# Fitting a minibinder to the strand edge of a PRC-barrel protein

An exposed β-strand poses two chemical problems. Its backbone offers hydrogen bonds to a partner strand lying in register, while the side chains around it mix greasy, polar and charged groups that the partner must also accommodate. The target here, a PRC-barrel domain-containing protein from Bacillota, presented such an edge to a 64-residue minibinder. All structures and binding effects below are model predictions, and experiments might show otherwise.

Target sequence: MSMRFTQLQCKEVICVSDGRRLGFVTDVQVEIPSGNVCAIVVPCPARFPGGFGRRDDFIIPWNCIKRIGPDIVLVEAKPDDCRVPRGKPGLPR

Starting binder: PPPPQILFFDLTGLSGSEEANAKYIAKQILRKSKKYGVEIKDFRKFIEKNFTEKEVKLIEKLLQ

Predicted complex (target, then binder):
Amino acid sequence: MSMRFTQLQCKEVICVSDGRRLGFVTDVQVEIPSGNVCAIVVPCPARFPGGFGRRDDFIIPWNCIKRIGPDIVLVEAKPDDCRVPRGKPGLPR
Amino acid sequence: PPPPQILFFDLTGLSGSEEANAKYIAKQILRKSKKYGVEIKDFRKFIEKNFTEKEVKLIEKLLQ
Repeated sequence: MSMRFTQLQCKEVICVSDGRRLGFVTDVQVEIPSGNVCAIVVPCPARFPGGFGRRDDFIIPWNCIKRIGPDIVLVEAKPDDCRVPRGKPGLPR
Repeated sequence: PPPPQILFFDLTGLSGSEEANAKYIAKQILRKSKKYGVEIKDFRKFIEKNFTEKEVKLIEKLLQ
């Protein structure tokens, strides 16, 4: 039995290298037709007060996940390297 | 030939009820099939890999 997505949503994503709390999973990227999960998606906070500019997501490759525990997902990645603009044309939502 | 289809699936509406989860995911599959021209059959592996056996059966029924 593979992992259920409801279990992922309840977990906080933490970067192992610095202990940074990245937030909670909202989406997954899936390759069709293989069905393989390619990445987890965690919203970034706005960079500036007032929300001007674009919003970003952390798109963290599945292979960066080191451990999935009861309450957390540990990832080994540089979070700023995973930052992608949200809602950019060409991102299939 | 079209490139590989990498699609986002929203998890925030998953409630823990198998019936509710199946409806939520089936709606997303139908929308993405229509929007991106992906055949319903091509979501089968995604469904089978990531949901309980009961959810799989419910999703497949809704997608018929």

In the starting model, binder residues Q5, L7, F9 and L11 made backbone hydrogen bonds with target I32, V30, V28 and T26, respectively. The binder's second helix lay against target F5 and the stretch from I32 to N36. Each mutant was made from the baseline, meaning the best design up to that point, and its replacements were carried forward only if it became the new baseline.

## 1. L7F+F8M+R31S+F46L

Binder L7 touched target I32 and P92, F8 lay against target Q29, V41, I59 and R93, R31 grazed target R93, and F46 covered target F5, V30 and I32. Introducing the four replacements greatly lowered predicted affinity. The mutant could not be placed reliably on the target. Reshaping three hydrophobic contacts at once may have spoiled the fit, but no single replacement could be blamed.

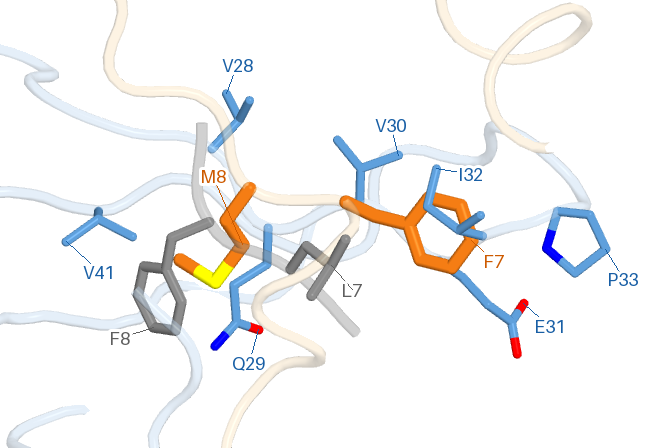
F8M and L7F are overlaid on the baseline pose near target Q29, V30, I32 and V41, with old side chains gray, new ones orange and target residues blue. These views use one predicted model apiece and draw its polar contacts as dashes; a bond that most other predictions lack is treated as absent in the text.

## 2. T12D+K32V+D42E+K45R

Binder T12 contacted target Q9 and T26, K32 hydrogen-bonded to the backbone of target R93, and D42 and K45 rested against target P33 and S34. As a result of these replacements, much of the predicted affinity was lost. No dependable complex emerged. Valine cannot make lysine's side-chain hydrogen bond, and the new aspartate may have been repelled by target D27, though neither effect was isolated.

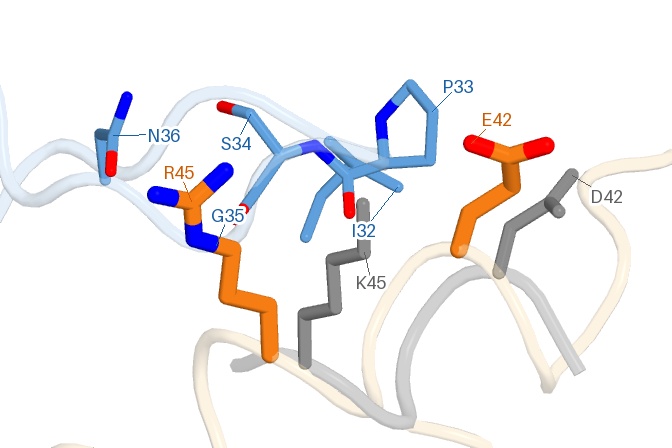
D42E and K45R are overlaid on the baseline pose beside target P33, S34 and G35.

## 3. F9Y

Binder F9 paired its backbone with target V28 and leaned against target V30. Given F9Y, predicted binding dropped steeply, and the binder's position became uncertain. Tyrosine adds only a hydroxyl, so the ring probably occupied a snug, nonpolar space, at the interface or within the binder, where that group found neither room nor a partner.

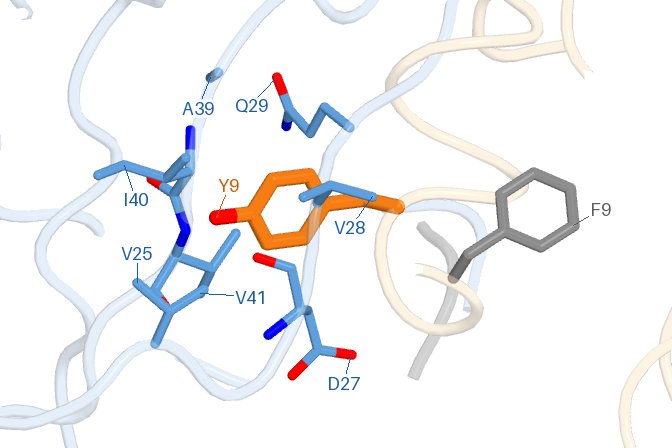
F9Y is overlaid on the baseline pose near target D27, V28, Q29 and V41.

## 4. L7R+D10S+N21D+F46I

Binder L7 and F46 both touched target I32, D10 sat near the like charge of target D27, and N21 brushed target T6. This set sharply lowered computed affinity and left no well-defined complex. A charged arginine beside the target's hydrophobic I32 was a plausible cause, and it could have masked any benefit of removing the acid at binder position 10.

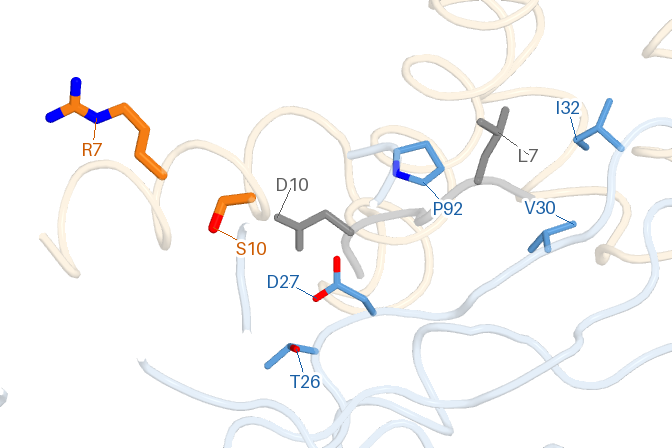
L7R and D10S are overlaid on the baseline pose near target D27, V30 and I32.

## 5. F8V+T12S+L14V+K45Q

Binder F8 reached target V41 and I59, T12 met target Q9 and T26, L14 touched target F5 and T6, and K45 lay against target S34. With these replacements, predicted affinity was neither clearly gained nor lost, and the baseline stood.

Binder V8 now touched target D27, L91, P92 and R93, while the other three positions loosened their contacts. Elsewhere, binder N50 gained a hydrogen bond to the backbone of target G35. Gains and losses may have cancelled, but position 8 evidently did not need a ring in this setting.

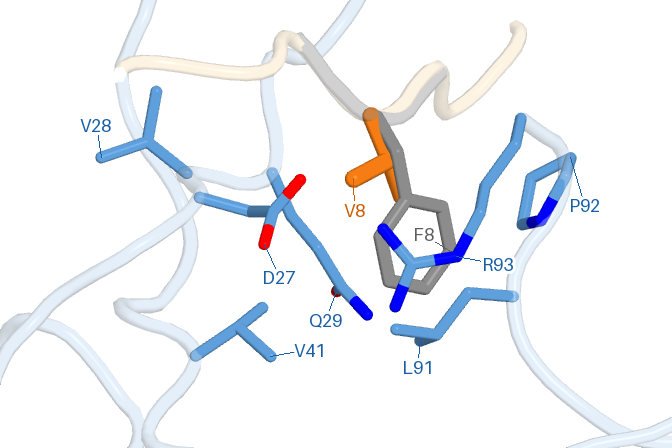
F8V is shown with target D27, V41, L91, P92 and R93.

## 6. F8R

Besides touching target Q29, V41, I59 and R93, binder F8 made a backbone hydrogen bond with target P92. Given F8R, predicted binding rose, and this mutant became the baseline.

Binder R8 formed salt bridges with target D27 and D57 while touching target V41 and P92, and neighbouring binder I6 gained contact with target C38 and P92. Arginine probably suited this spot because its hydrocarbon stem could lie along the valine while its positive tip reached the two acids.

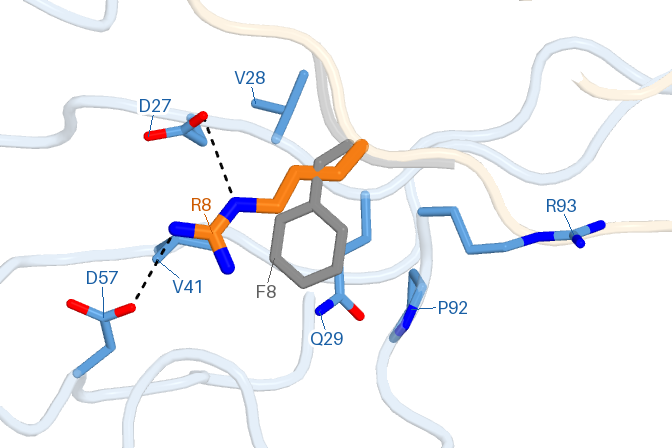
F8R is shown with target D27, V41, D57 and P92.

## 7. L7I+N21W+K49S+N50W

Binder L7 touched target I32, N21 skimmed target T6, K49 hydrogen-bonded to target S34 and N36, and N50 rested on target F5. Introducing these replacements lowered predicted affinity.

Binder I7 kept the strand pairing, W21 made only glancing contact, and W50 spread over target M3, F5, V37 and W62. However, binder S49 lost the lysine's hydrogen bonds, and I6 and R8 came away from target P92. Those losses may have outweighed the surface that the tryptophan added.

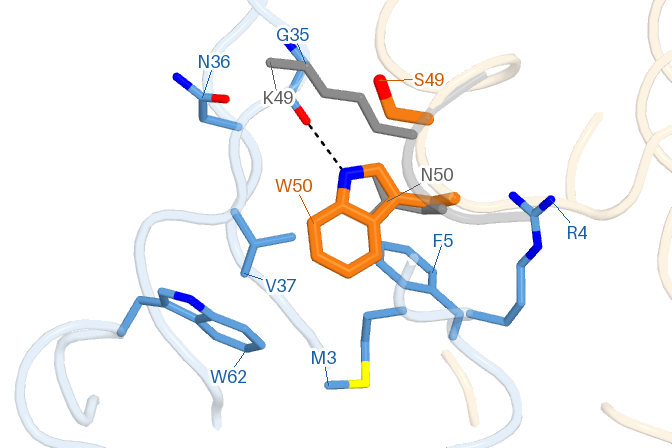
N50W and K49S are shown with target M3, F5, N36, V37 and W62.

## 8. F9M+F46L+F51V+E55D

The binder's three phenylalanines together covered target F5, V30 and I32, whereas E55 had no lasting target contact. As a result of the replacements, a large share of modelled affinity was lost, and no trustworthy bound arrangement remained. Removing three rings together probably hollowed out a hydrophobic cluster, although their separate roles were unresolved.

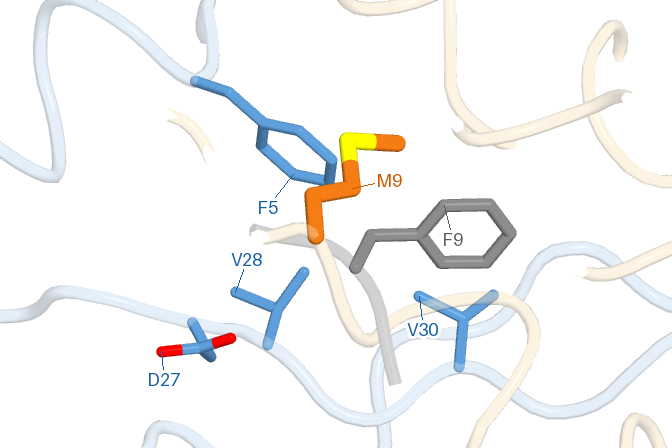
F9M is overlaid on the baseline pose near target F5, V28 and V30.

## 9. R8Q+F9W+D10Y+F51L

Binder R8 bridged target D27 and D57, F9 touched target V30, D10 lay near target D27, and F51 met target F5. Given these replacements, predicted binding fell far below the baseline, with no settled placement. Glutamine cannot form salt bridges, and tryptophan may have been too bulky for position 9; either could have contributed.

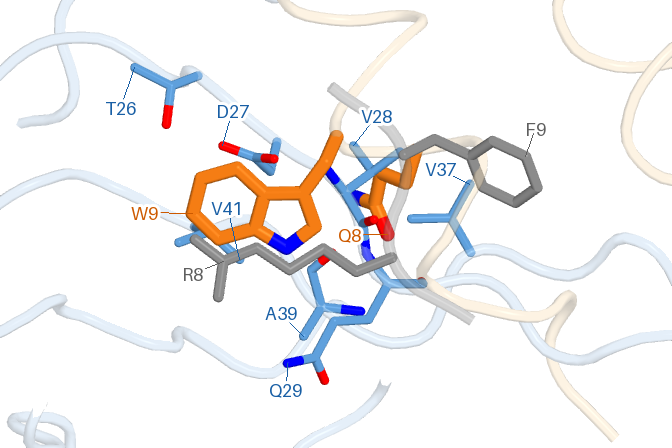
F9W and R8Q are overlaid on the baseline pose near target D27, V28 and V41.

## 10. L7G

Binder L7 paired its backbone with target V30 and touched target I32. Introducing L7G greatly lowered expected affinity, and the complex was no longer reliably defined. Glycine can still make backbone hydrogen bonds, so the likelier costs were the missing hydrophobic side chain and a more flexible strand.

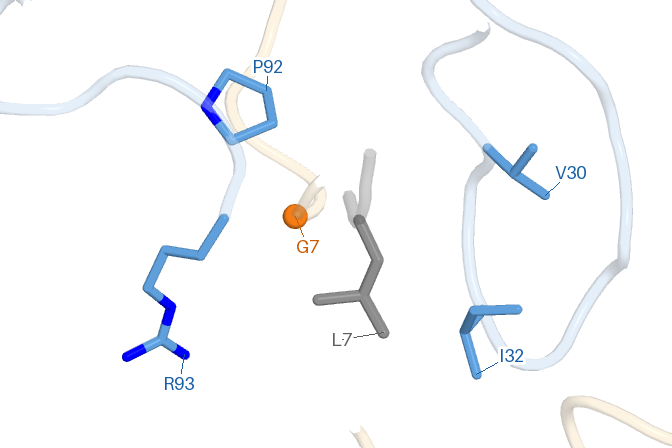
L7G is overlaid on the baseline pose near target V30, I32 and P92.

## 11. F9P+L14F+Y36M+F46K

Binder F9 paired with target V28, L14 touched target F5 and T6, Y36 touched target R93, and F46 covered target F5, V30 and I32. These replacements brought a heavy loss of predicted affinity and left no credible complex. Proline lacks the amide hydrogen used in strand pairing, and lysine would bring charge into a greasy patch, making both reasonable suspects.

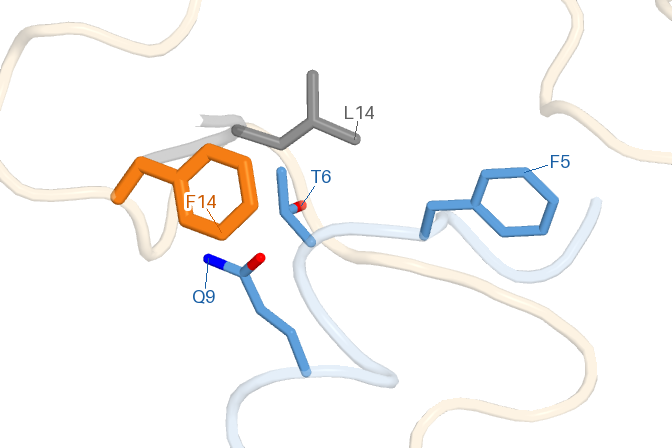
L14F is overlaid on the baseline pose beside target F5, T6 and Q9.

## 12. K35E

Binder K35, on the first helix, made no persistent contact with the target. Given K35E, predicted binding stayed about level, and the replacement was not kept. Binder E35 also found no steady partner, although its neighbour Y36 gained a hydrogen bond to target R93. The side chain probably sat too far out in solvent for its charge to matter much.

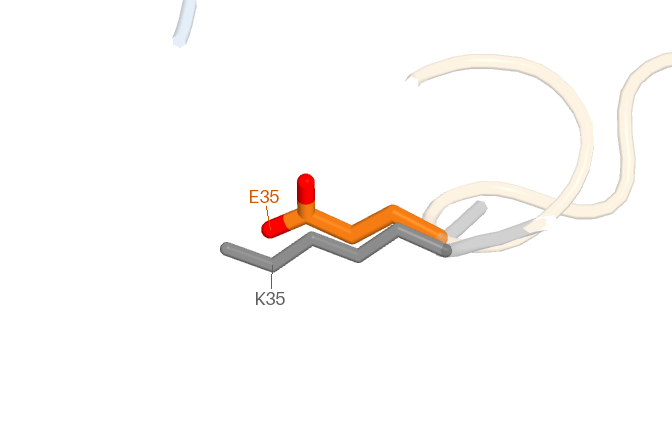
K35E is shown with no target residue near enough to be drawn.

## 13. K35E+D42Y+F46L+T52H

Binder K35 lacked a steady partner, D42 touched target P33, F46 covered target F5, V30 and I32, and T52 touched target R4. Introducing these replacements raised predicted affinity, and all four joined R8 in the new baseline.

Binder E35 now formed a salt bridge with target R93. Binder Y42 and H52 retained their predecessors' partners, while L46 kept target V30 and I32 but released target F5. Tyrosine may have offered the target's proline a better surface than aspartate did, but the gain could not be assigned to one replacement. F46L had also appeared in mutants 1 and 8, a reminder that a poor combination says little about each member.

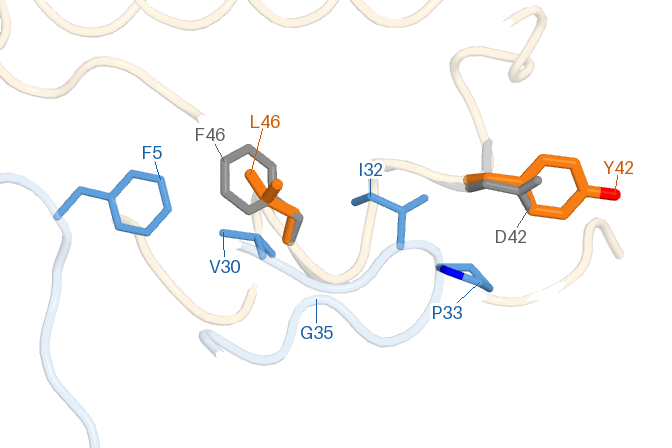
F46L and D42Y are shown with target F5, V30, I32 and P33.

## 14. R8F

Binder R8 bridged target D27 and D57, although it now also lay near the positive target R86. As a result of restoring phenylalanine, some predicted affinity was lost. The ring returned to target Q29, V41, I59 and R93, the salt bridges vanished, and binder I6 lost target C38 and P92. This mirrored mutant 6 and supported the inference that charge pairing was worth more here than aromatic contact.

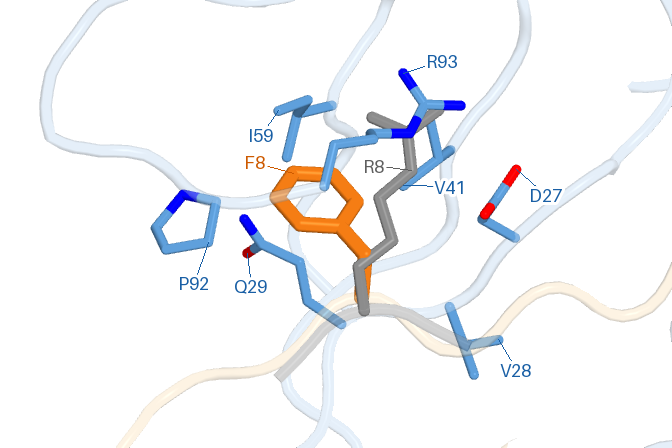
R8F is shown with target D27, Q29, V41, I59 and R93.

## 15. E35M

Binder E35 held a salt bridge with target R93. Given E35M, computed binding stayed roughly level, so the baseline kept its glutamate. Methionine made no lasting target contact, while binder H52 gained a hydrogen bond to target R4. Together with mutant 12, this suggested that position 35 contributed little, perhaps because a salt bridge to the last residue of a chain competes poorly with water and motion.

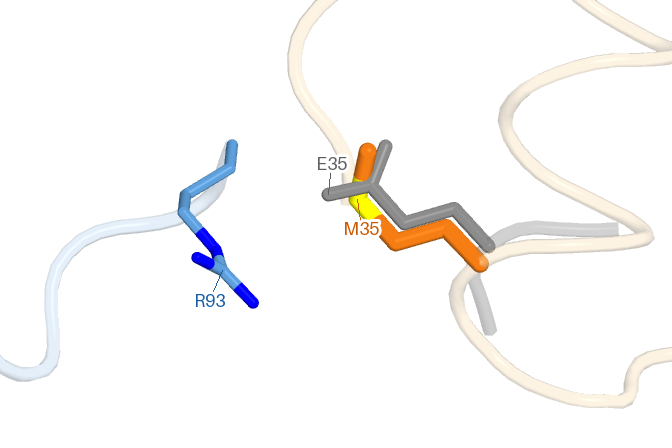
E35M is shown with target R93.

## 16. L11Q

Binder L11, just past the strand, nestled among target F5, Q9, T26, D27 and V28 and paired its backbone with target T26. Introducing L11Q severely lowered predicted affinity, leaving the binder without a reliable position. Glutamine is similar in size to leucine, so the likely cost was burying a polar amide against the target's F5 and V28.

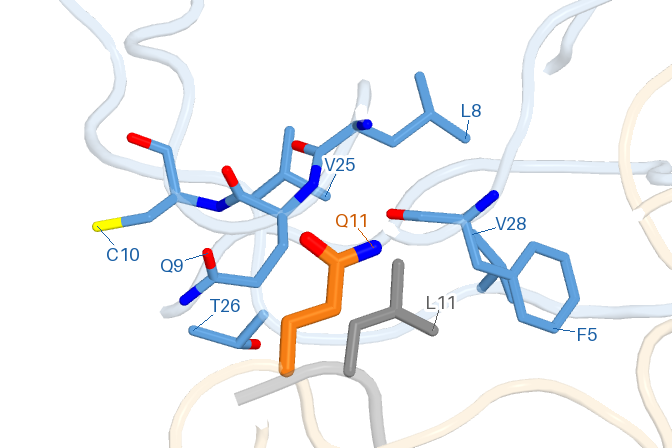
L11Q is overlaid on the baseline pose among target F5, Q9, T26 and V28.

## 17. L7N

Binder L7 still paired with target V30 and rested against target I32. As a result of L7N, much of the predicted affinity was lost, and no convincing complex was found. Asparagine is polar and a poor strand former, so, like glycine, it probably weakened both the hydrophobic contact and the strand.

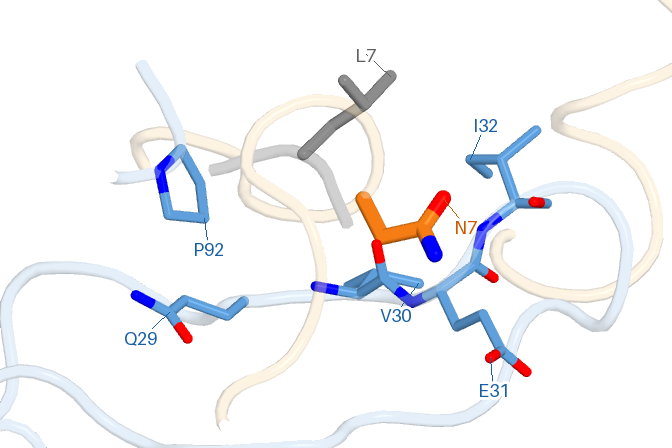
L7N is overlaid on the baseline pose near target V30, I32 and P92.

## What this target wants from a binder

The best design was mutant 13, which carried F8R+K35E+D42Y+F46L+T52H relative to the start. It was predicted to bind far better than the starting binder, and its interface was modelled with confidence.

Final binder: PPPPQILRFDLTGLSGSEEANAKYIAKQILRKSKEYGVEIKYFRKLIEKNFHEKEVKLIEKLLQ

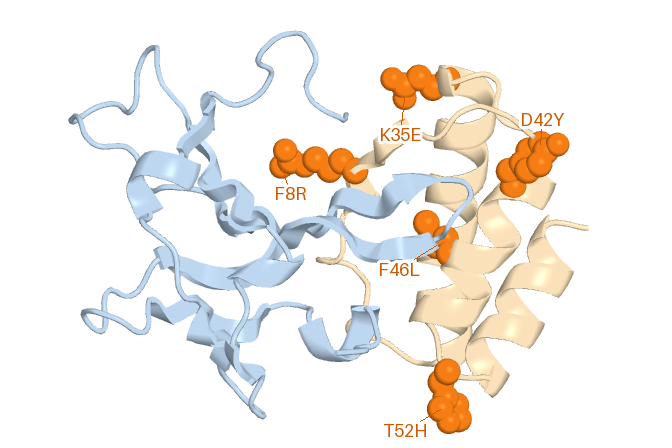
The whole final complex is shown with the target pale blue, the binder pale orange and the side chains that differ from the start as orange spheres.

The predictions favored a binder strand paired along target T26 to I32, with nonpolar side chains at binder positions 7, 9 and 11: leucine beside target I32, phenylalanine beside target V30, and leucine against target F5 and V28. At binder position 8 they favored arginine, which reached target D27 and D57 and outperformed phenylalanine in two backgrounds.

Around the strand, the favored designs kept hydrophobic cover on target F5, V30 and I32 through binder F43, F51 and either phenylalanine or leucine at 46. Binder Y42, L46 and H52 were supported only as part of a group, and the case for keeping K49 also rested on a combined mutant. Binder position 35 tolerated positive, negative and neutral side chains.

The clearest things to avoid, each predicted to be very costly alone, were glycine or asparagine at binder position 7, tyrosine at 9 and glutamine at 11. Overall, the predictions favored preserving the strand and its greasy anchors while placing a positive charge within reach of the target's two aspartates.